Scientist: A tryptophan in one of the target's loops sits amid several nanobody side chains. The target is an F-box/LRR-repeat protein from Stephania cephalantha, possibly just one domain.

Target: MSCLRSINLSRSRFLSHTGLSNLVVNCQYLVEIDLSGVTKLTDLGALAISKASNLEKLWLAVCRLITDVGIGYIADGCRKLKLIDLRWCLGVGDLGVGLIAVKCEEIRSLYLSYVNVSLIFAQTLSLSC

Starting nanobody: QVKLQESGGGLVQPGGSLRLSCASSVPLISIFDHGWYRQAPGKQRELVAGIASTDDTLYADSVKGRFTISRDDAKNTVFLQMNSLTTEDTAVYYCNAELNYGRGYTQYWGQGTQVTVSS

Here is the predicted structure of the unmutated complex.
Amino acid sequence: MSCLRSINLSRSRFLSHTGLSNLVVNCQYLVEIDLSGVTKLTDLGALAISKASNLEKLWLAVCRLITDVGIGYIADGCRKLKLIDLRWCLGVGDLGVGLIAVKCEEIRSLYLSYVNVSLIFAQTLSLSC
Amino acid sequence: QVKLQESGGGLVQPGGSLRLSCASSVPLISIFDHGWYRQAPGKQRELVAGIASTDDTLYADSVKGRFTISRDDAKNTVFLQMNSLTTEDTAVYYCNAELNYGRGYTQYWGQGTQVTVSS
Repeated sequence: MSCLRSINLSRSRFLSHTGLSNLVVNCQYLVEIDLSGVTKLTDLGALAISKASNLEKLWLAVCRLITDVGIGYIADGCRKLKLIDLRWCLGVGDLGVGLIAVKCEEIRSLYLSYVNVSLIFAQTLSLSC
Repeated sequence: QVKLQESGGGLVQPGGSLRLSCASSVPLISIFDHGWYRQAPGKQRELVAGIASTDDTLYADSVKGRFTISRDDAKNTVFLQMNSLTTEDTAVYYCNAELNYGRGYTQYWGQGTQVTVSS
């Protein structure tokens, strides 16, 4: 659907990075993607998401296989990002969160509950935003 | 509305153990995650342990290897097993629940249960 702006794929068990890539390529107007609970999603899936250059809101809660590398892809590609939910992204830490904070200049909502960020970094991030 | 009720706190000697319970008024399957937090007098509330609906867990560095979070869906209860307690573990312990995946941020807190580690 070429005019699709929002898609909810939360808790999908059969989503592949190839399928996600095809979705993003064919739906260039995507603004919102919910991938919460897609626990098998890897940094390759994050790379696919990074091609959604109009993306404003991204939910990745419990995507435990995504690392700072995948978050870096998203930060580089999704420059319009206003909301990202990283709750329980246990592979993500100070570096990945920092890349979002620096590169996604429109960020307004950053959900970090149960993310492995240091206390000092979380404090510094709150002062910068 | 989710109601959370903590129990199992009390007075224990250093090196001892306690098991905290957090009973939920709704099935745990309908809840995204739970956390145990603690607050000592004059200090900020801090995360101790969390468990997601996927059974992923996370522990504060200060309690790793000593504390274990778990849940029992049949009992609608989340537990915190606290072993090898020290005086630094003295605090009020709070249960927290986040109701929603993704597009909703509705948290509930219990009233707290006192844990005191003293000779």

Numbering is sequential along each chain. What surrounds that tryptophan?

Colleague: It is target W88, flanked by V62, R64, R87 and Y114, and the binder meets it with CDR1 and CDR2. CDR3 reaches strands bearing target D34, W59, D85 and Y111. All structures and outcomes here are computed, not measured, and may be mistaken.

Scientist: The first trial is S53Y/R103Y. Binder S53, in CDR2, has no steady contact; R103, in CDR3, pairs with target E32 and D34 and lies against W59. Is the binder predicted to bind better or worse?

Colleague: Neither, it is predicted to be similar, so we keep the starting design. Y53 rests on target R11 and V62 and hydrogen-bonds to the G37 backbone. Y103 keeps W59 but loses the salt bridges, so gain and loss may cancel.

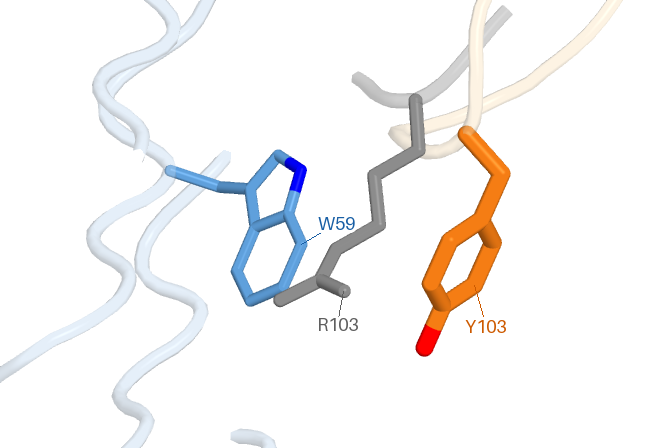
R103Y beside target W59, with the old side chain gray, the new one orange and the target blue. The close-ups each come from a single predicted structure, whose polar contacts are dashed; the discussion ignores those that don't recur across predictions.

Scientist: Verdict on I51P/N96D/Y101E? Binder I51 grazes target W88, N96 grazes Y114, and Y101 leans on R11.

Colleague: Strongly detrimental in the prediction, with no reliable pose. Proline could distort the strand entering CDR2, but any of these replacements might be responsible.

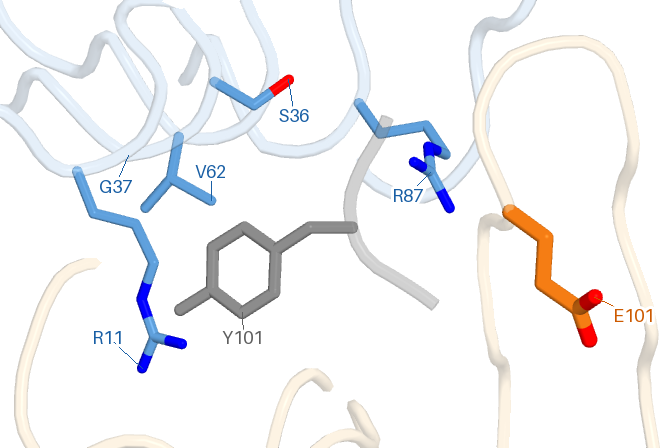
Y101E overlaid on the earlier pose, near target R11, S36 and G37.

Scientist: Is tighter or looser binding expected after I51L/D56P? Besides I51's light touch, binder D56 in CDR2 forms a salt bridge with target R64 and contacts W88 and L90.

Colleague: Much looser, the prediction says, and the placement is uncertain. Proline cannot pair with arginine and restricts the backbone, though leucine may contribute too.

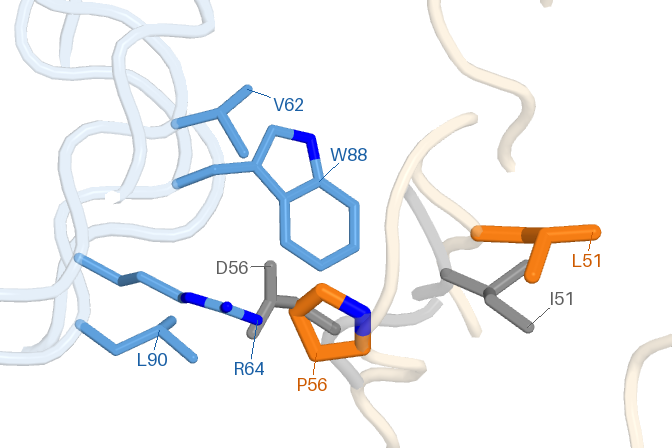
D56P and I51L with target R64, W88 and L90.

Scientist: How does D33I/G50H fare against the best design so far? Binder D33, in CDR1, hydrogen-bonds to target W88 and contacts Y114; G50 just brushes both.

Colleague: It is predicted to fare far worse, without a dependable pose. Isoleucine's side chain cannot make that hydrogen bond, and histidine may not fit where glycine does.

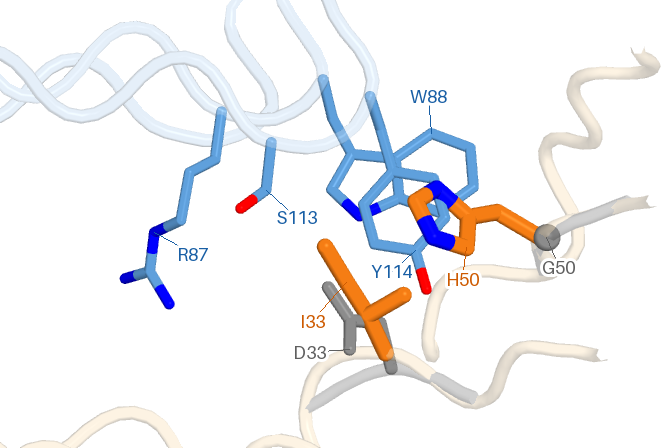
D33I and G50H overlaid on the earlier pose, near target W88 and Y114.

Scientist: Is E98V/G102D expected to bind better or worse? In the binder's CDR3, E98 grazes target R87, and G102 skims D34, S36, W59, D85 and R87.

Colleague: Far worse, apparently: no convincing complex is predicted. Aspartate might be repelled by the target's acids, while valine removes a charge complementary to R87.

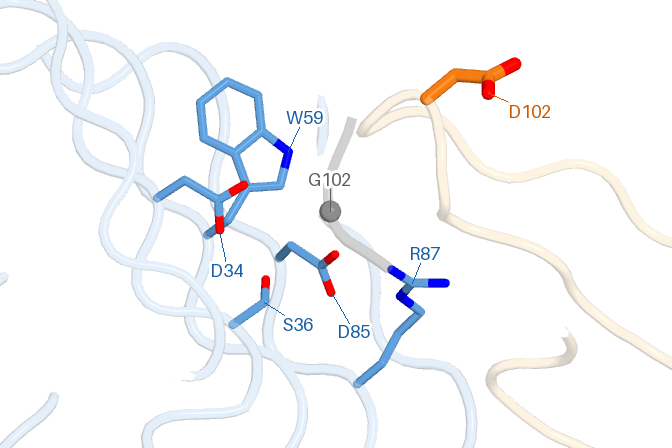
G102D overlaid on the earlier pose, near target D34, W59 and D85.

Scientist: Verdict on G35I/A52R/N100D? Binder G35 hardly reaches target Y114, A52 sits against W88, and N100 has a backbone hydrogen bond with R87.

Colleague: Predicted to be severely detrimental, with no trustworthy pose. Large side chains replacing glycine and alanine could crowd the interface or the fold.

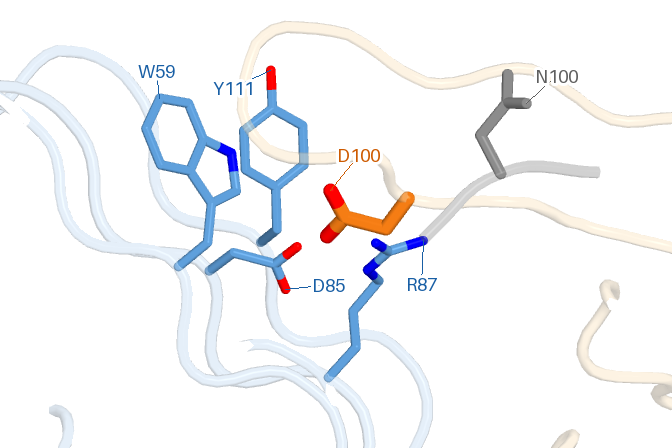
N100D overlaid on the earlier pose, near target D85 and R87.

Scientist: Is the modelled binding tighter or looser after F32Y/I51L? Binder F32, in CDR1, nestles among target A61, V62, R87 and W88, while I51 only brushes W88.

Colleague: Much looser by prediction, and no pose is convincing. The added hydroxyl may not suit that largely nonpolar niche, but I51L also appears in an earlier loss.

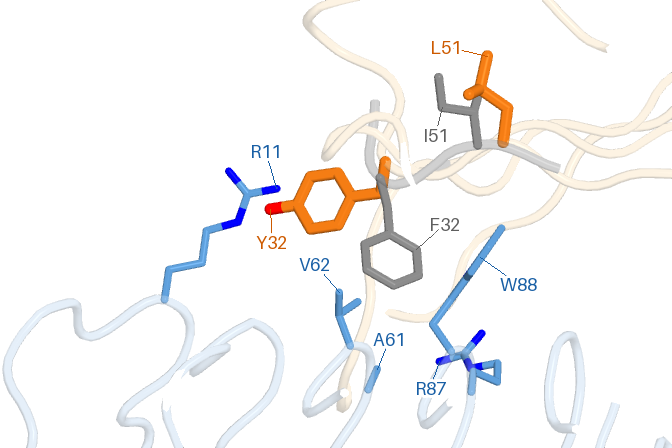
F32Y and I51L with target A61, V62, R87 and W88.

Scientist: How does Y101F/Y105D compare? Binder Y101 touches target R11. Y105, also in CDR3, hydrogen-bonds to W59 and D85 and lies against R87 and Y111.

Colleague: It fares worse in the prediction. F101 keeps target R11 and adds S36 and G37, but D105 has no lasting contact. A short acid probably substitutes poorly for tyrosine beside target D85.

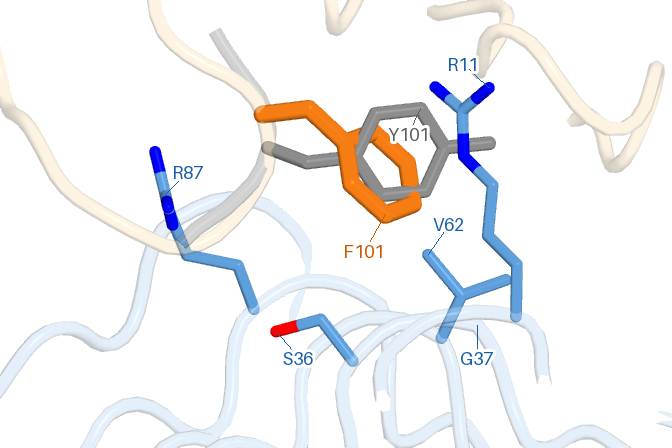
Y101F with target R11, S36 and G37.

Scientist: Is A52N/T54A/N100D predicted to bind better or worse? Binder A52 rests on target W88, T54 on V62, and N100 has its backbone hydrogen bond with R87.

Colleague: Better, the prediction says, making it the best design so far. N52 stays on target W88, A54 only grazes V62 and R64, and D100 keeps the backbone bond. Binder E98 gains a salt bridge with target R87, which may help, though no single replacement can claim the credit. Evidently N100D is tolerable in this company.

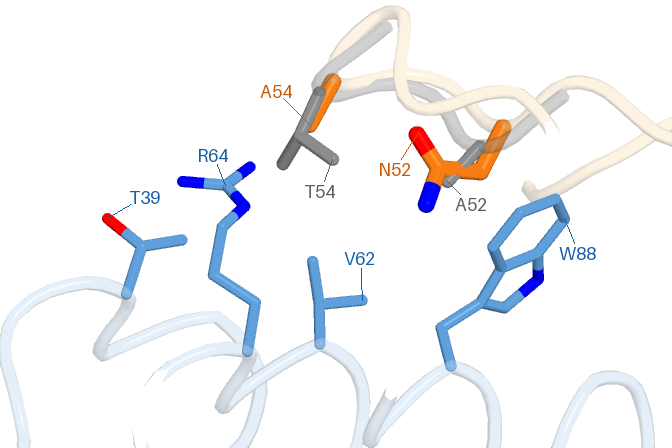
T54A and A52N with target V62, R64 and W88.

Scientist: Verdict on D33M/G104Q? Binder D33 hydrogen-bonds to target W88 and touches Y114; G104, in CDR3, grazes R87.

Colleague: Detrimental, according to the prediction. M33 still contacts both aromatic residues but loses the hydrogen bond, Q104 finds no steady partner, and binder D100 loses its bond to target R87. Nonpolar contact alone may be insufficient at position 33.

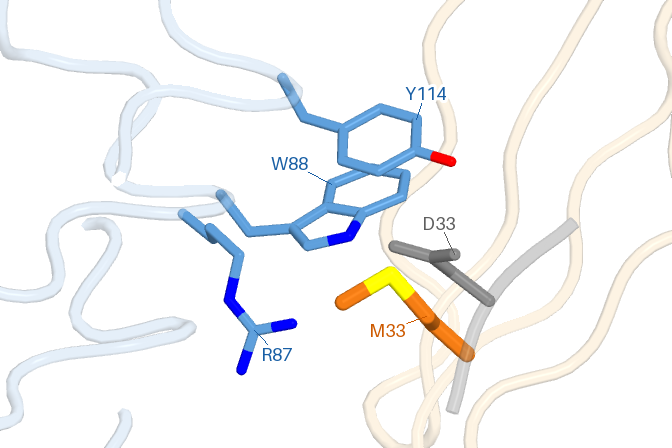
D33M with target R87, W88 and Y114.

Scientist: Is the computed binding tighter or looser after I51W/S53Y? Binder I51 brushes target W88, and S53 has no regular partner.

Colleague: Predicted tighter, so this becomes the best design so far. W51 still hardly touches the target. Y53 again reaches target R11, V62 and the G37 backbone, and binder A54 gains a backbone hydrogen bond with target R64, although D100 and Y101 lose contacts. Tyrosine plausibly fills unused space, this time with binder R103 retained.

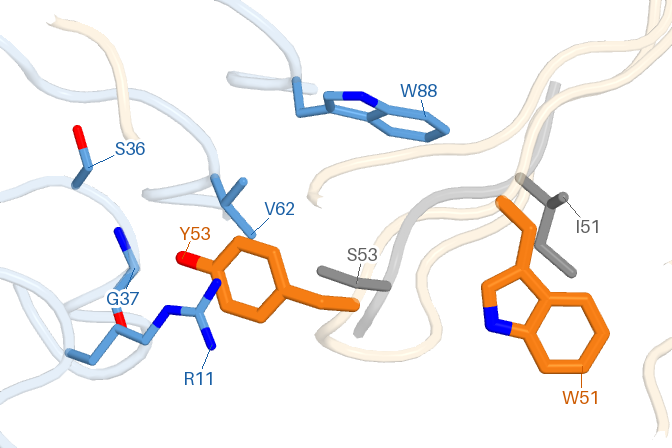
S53Y and I51W with target R11, G37, V62 and W88.

Scientist: How does L58K/Y105H fare? Binder L58, in CDR2, lies on target W88 and Y114; Y105 hydrogen-bonds to W59 and contacts R87 and Y111.

Colleague: About equally in the prediction, so neither replacement is kept. K58 preserves the packing and adds a hydrogen bond to target N116. H105 also keeps its packing, but hydrogen-bonds to R87 instead of W59. A gain at one position could be masking a loss at the other.

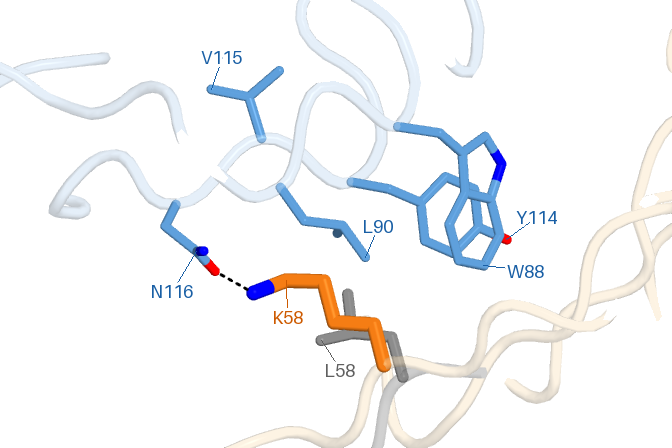
L58K with target W88, Y114 and N116.

Scientist: Is G102A/R103G/Y105I expected to bind better or worse? Binder G102 now has no steady contact, R103 pairs with target E32 and D34 beside W59, and Y105 bonds to W59 beside R87 and Y111.

Colleague: Far worse, the prediction suggests. A102 and G103 make no lasting contact, and I105 packs without the hydrogen bond. Binder D100 pairs with target R87 but also approaches the like-charged D85. CDR3 probably loses much of its hold on the strands.

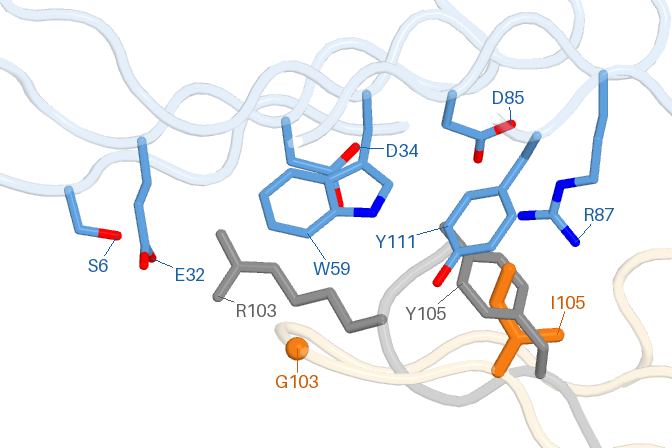
Y105I and R103G with target E32, D34, W59 and Y111.

Scientist: Verdict on F32L/G35D/E98Q? Binder F32 sits against target A61, V62 and R87, G35 grazes Y114, and E98 pairs with R87.

Colleague: Heavily detrimental by prediction, with no credible pose. Losing the ring, losing the salt bridge or crowding a charge into glycine's place could each explain it.

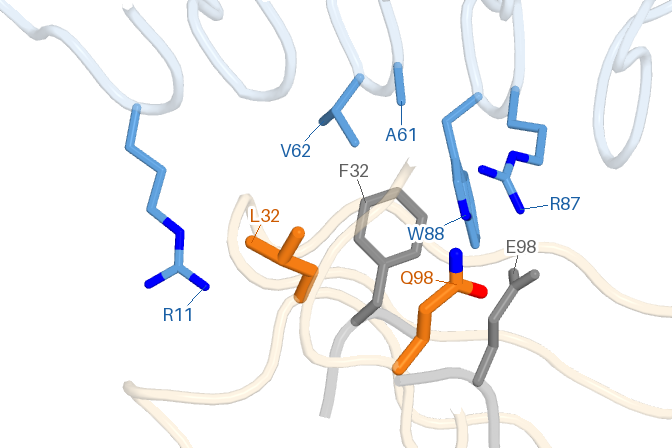
F32L and E98Q with target A61, V62 and R87.

Scientist: Is tighter or looser binding predicted after D33M/N52V/Y105P? Binder D33 hydrogen-bonds to target W88, N52 rests against it, and Y105 contacts W59, R87 and Y111.

Colleague: Far looser is the prediction, and the pose is unresolved. Hydrogen-bonding side chains disappear from both regions of the site, and proline may also reshape CDR3.

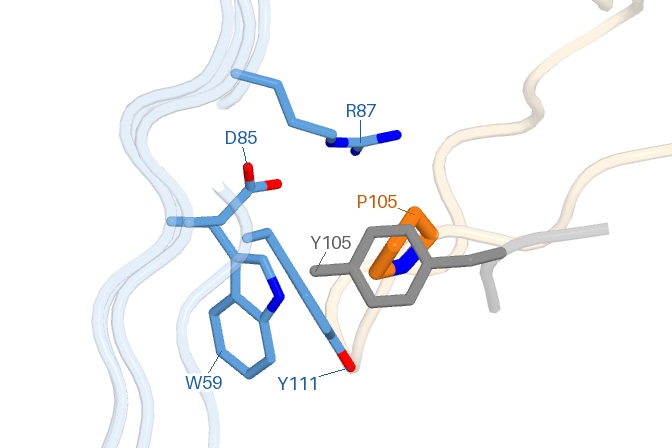
Y105P with target W59, D85, R87 and Y111.

Scientist: How does F32Y/Y101W compare? Binder F32 occupies its niche by target A61, V62 and R87; Y101 currently has no steady contact.

Colleague: It is predicted to fare far worse. W101 reaches target R11, but Y32 merely grazes R11 and loses the niche. Binder Y53 and L58 also lose contact with target V62 and W88, respectively. Both F32Y variants lose badly, which casts suspicion on the hydroxyl without isolating it.

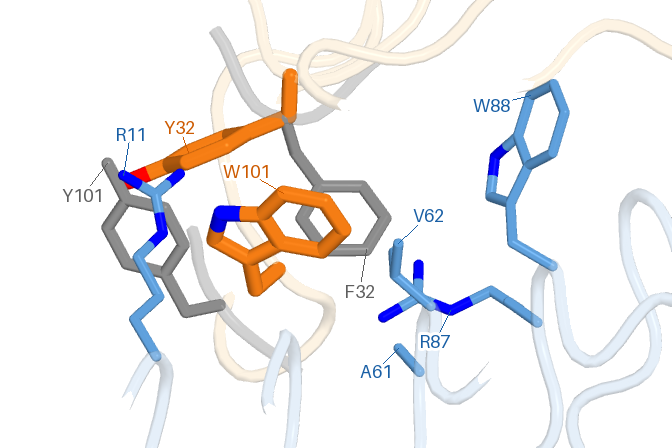
F32Y and Y101W with target R11, A61, V62 and R87.

Scientist: Is W51I/L58K predicted to bind better or worse? Binder W51 only skims target W88, while L58 lies on W88 and Y114.

Colleague: Better, in the prediction, and it is now the best design so far. The restored I51 also just skims target W88, and K58 again adds the N116 hydrogen bond. Lysine seems well suited, its hydrocarbon stem lying on the rings while its amine reaches a polar partner. Restoring isoleucine may help too.

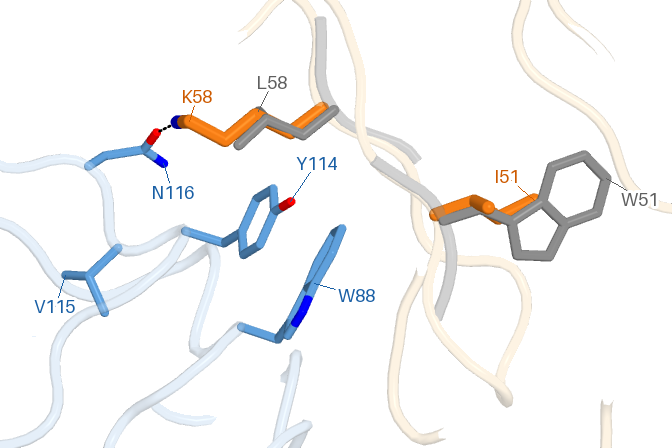
L58K and W51I with target W88, Y114 and N116.

Scientist: Verdict on N52H/Y105H? Binder N52 touches target V62 and W88; Y105 hydrogen-bonds to W59 and D85 and lies against R87 and Y111.

Colleague: Strongly detrimental, as modelled. Both histidines keep the packing, but H105 makes no hydrogen bond. Binder Y53 and A54 also lose their bonds to target G37 and R64. Since an earlier Y105H variant holds level, the bulkier H52 may be disturbing CDR2.

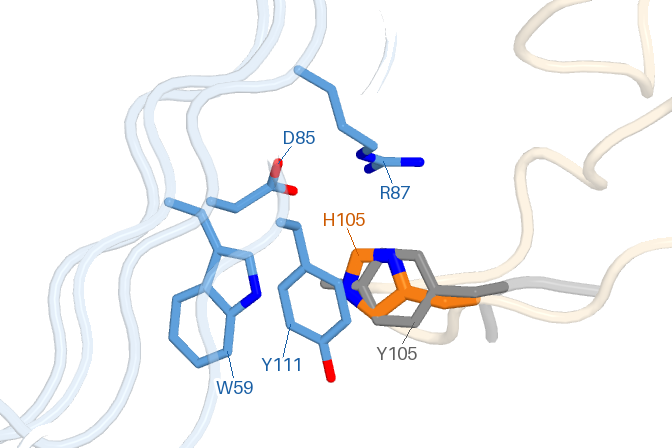
Y105H with target W59, D85, R87 and Y111.

Scientist: Which design is best overall?

Colleague: The one carrying A52N/S53Y/T54A/L58K/N100D. It is predicted to bind far better than the start, with a confidently modelled interface.

Final nanobody: QVKLQESGGGLVQPGGSLRLSCASSVPLISIFDHGWYRQAPGKQRELVAGINYADDTKYADSVKGRFTISRDDAKNTVFLQMNSLTTEDTAVYYCNAELDYGRGYTQYWGQGTQVTVSS

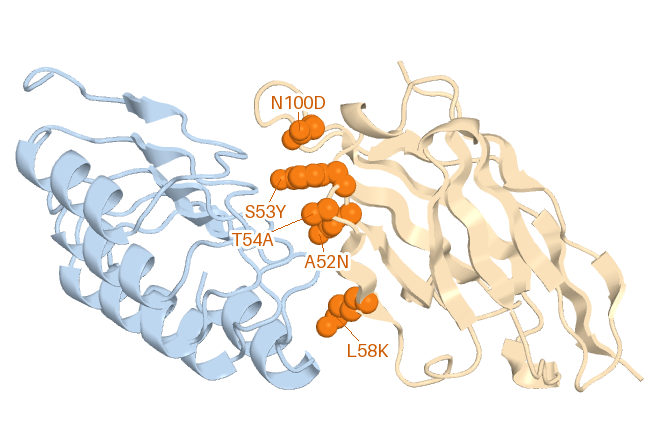
The final complex, with the target pale blue, the binder pale orange and the changed side chains as orange spheres.

Scientist: So what does this target want from a binder?

Colleague: The predictions favor surrounding target W88 with binder phenylalanine at 32, a hydrogen-bonding aspartate at 33, a compact residue such as asparagine at 52, and lysine at 58, which also reaches target N116. Binder L47, in the framework, rests on target Y114. Tyrosine at binder 53 covers target R11 and V62, while the backbone of A54 bonds to target R64.

They also favor complementary charges: binder D56 with target R64, binder E98 with target R87, and binder R103 with target D34. Tyrosine at binder 105 offers both a ring and hydrogen bonds to target W59 and D85.

They disfavor variants that alter binder F32 or D33, enlarge the glycines at 35, 50 or 102, put histidine or arginine at 52, or introduce proline at 51, 56 or 105. Those warnings come from combined replacements, so each individual one remains an inference.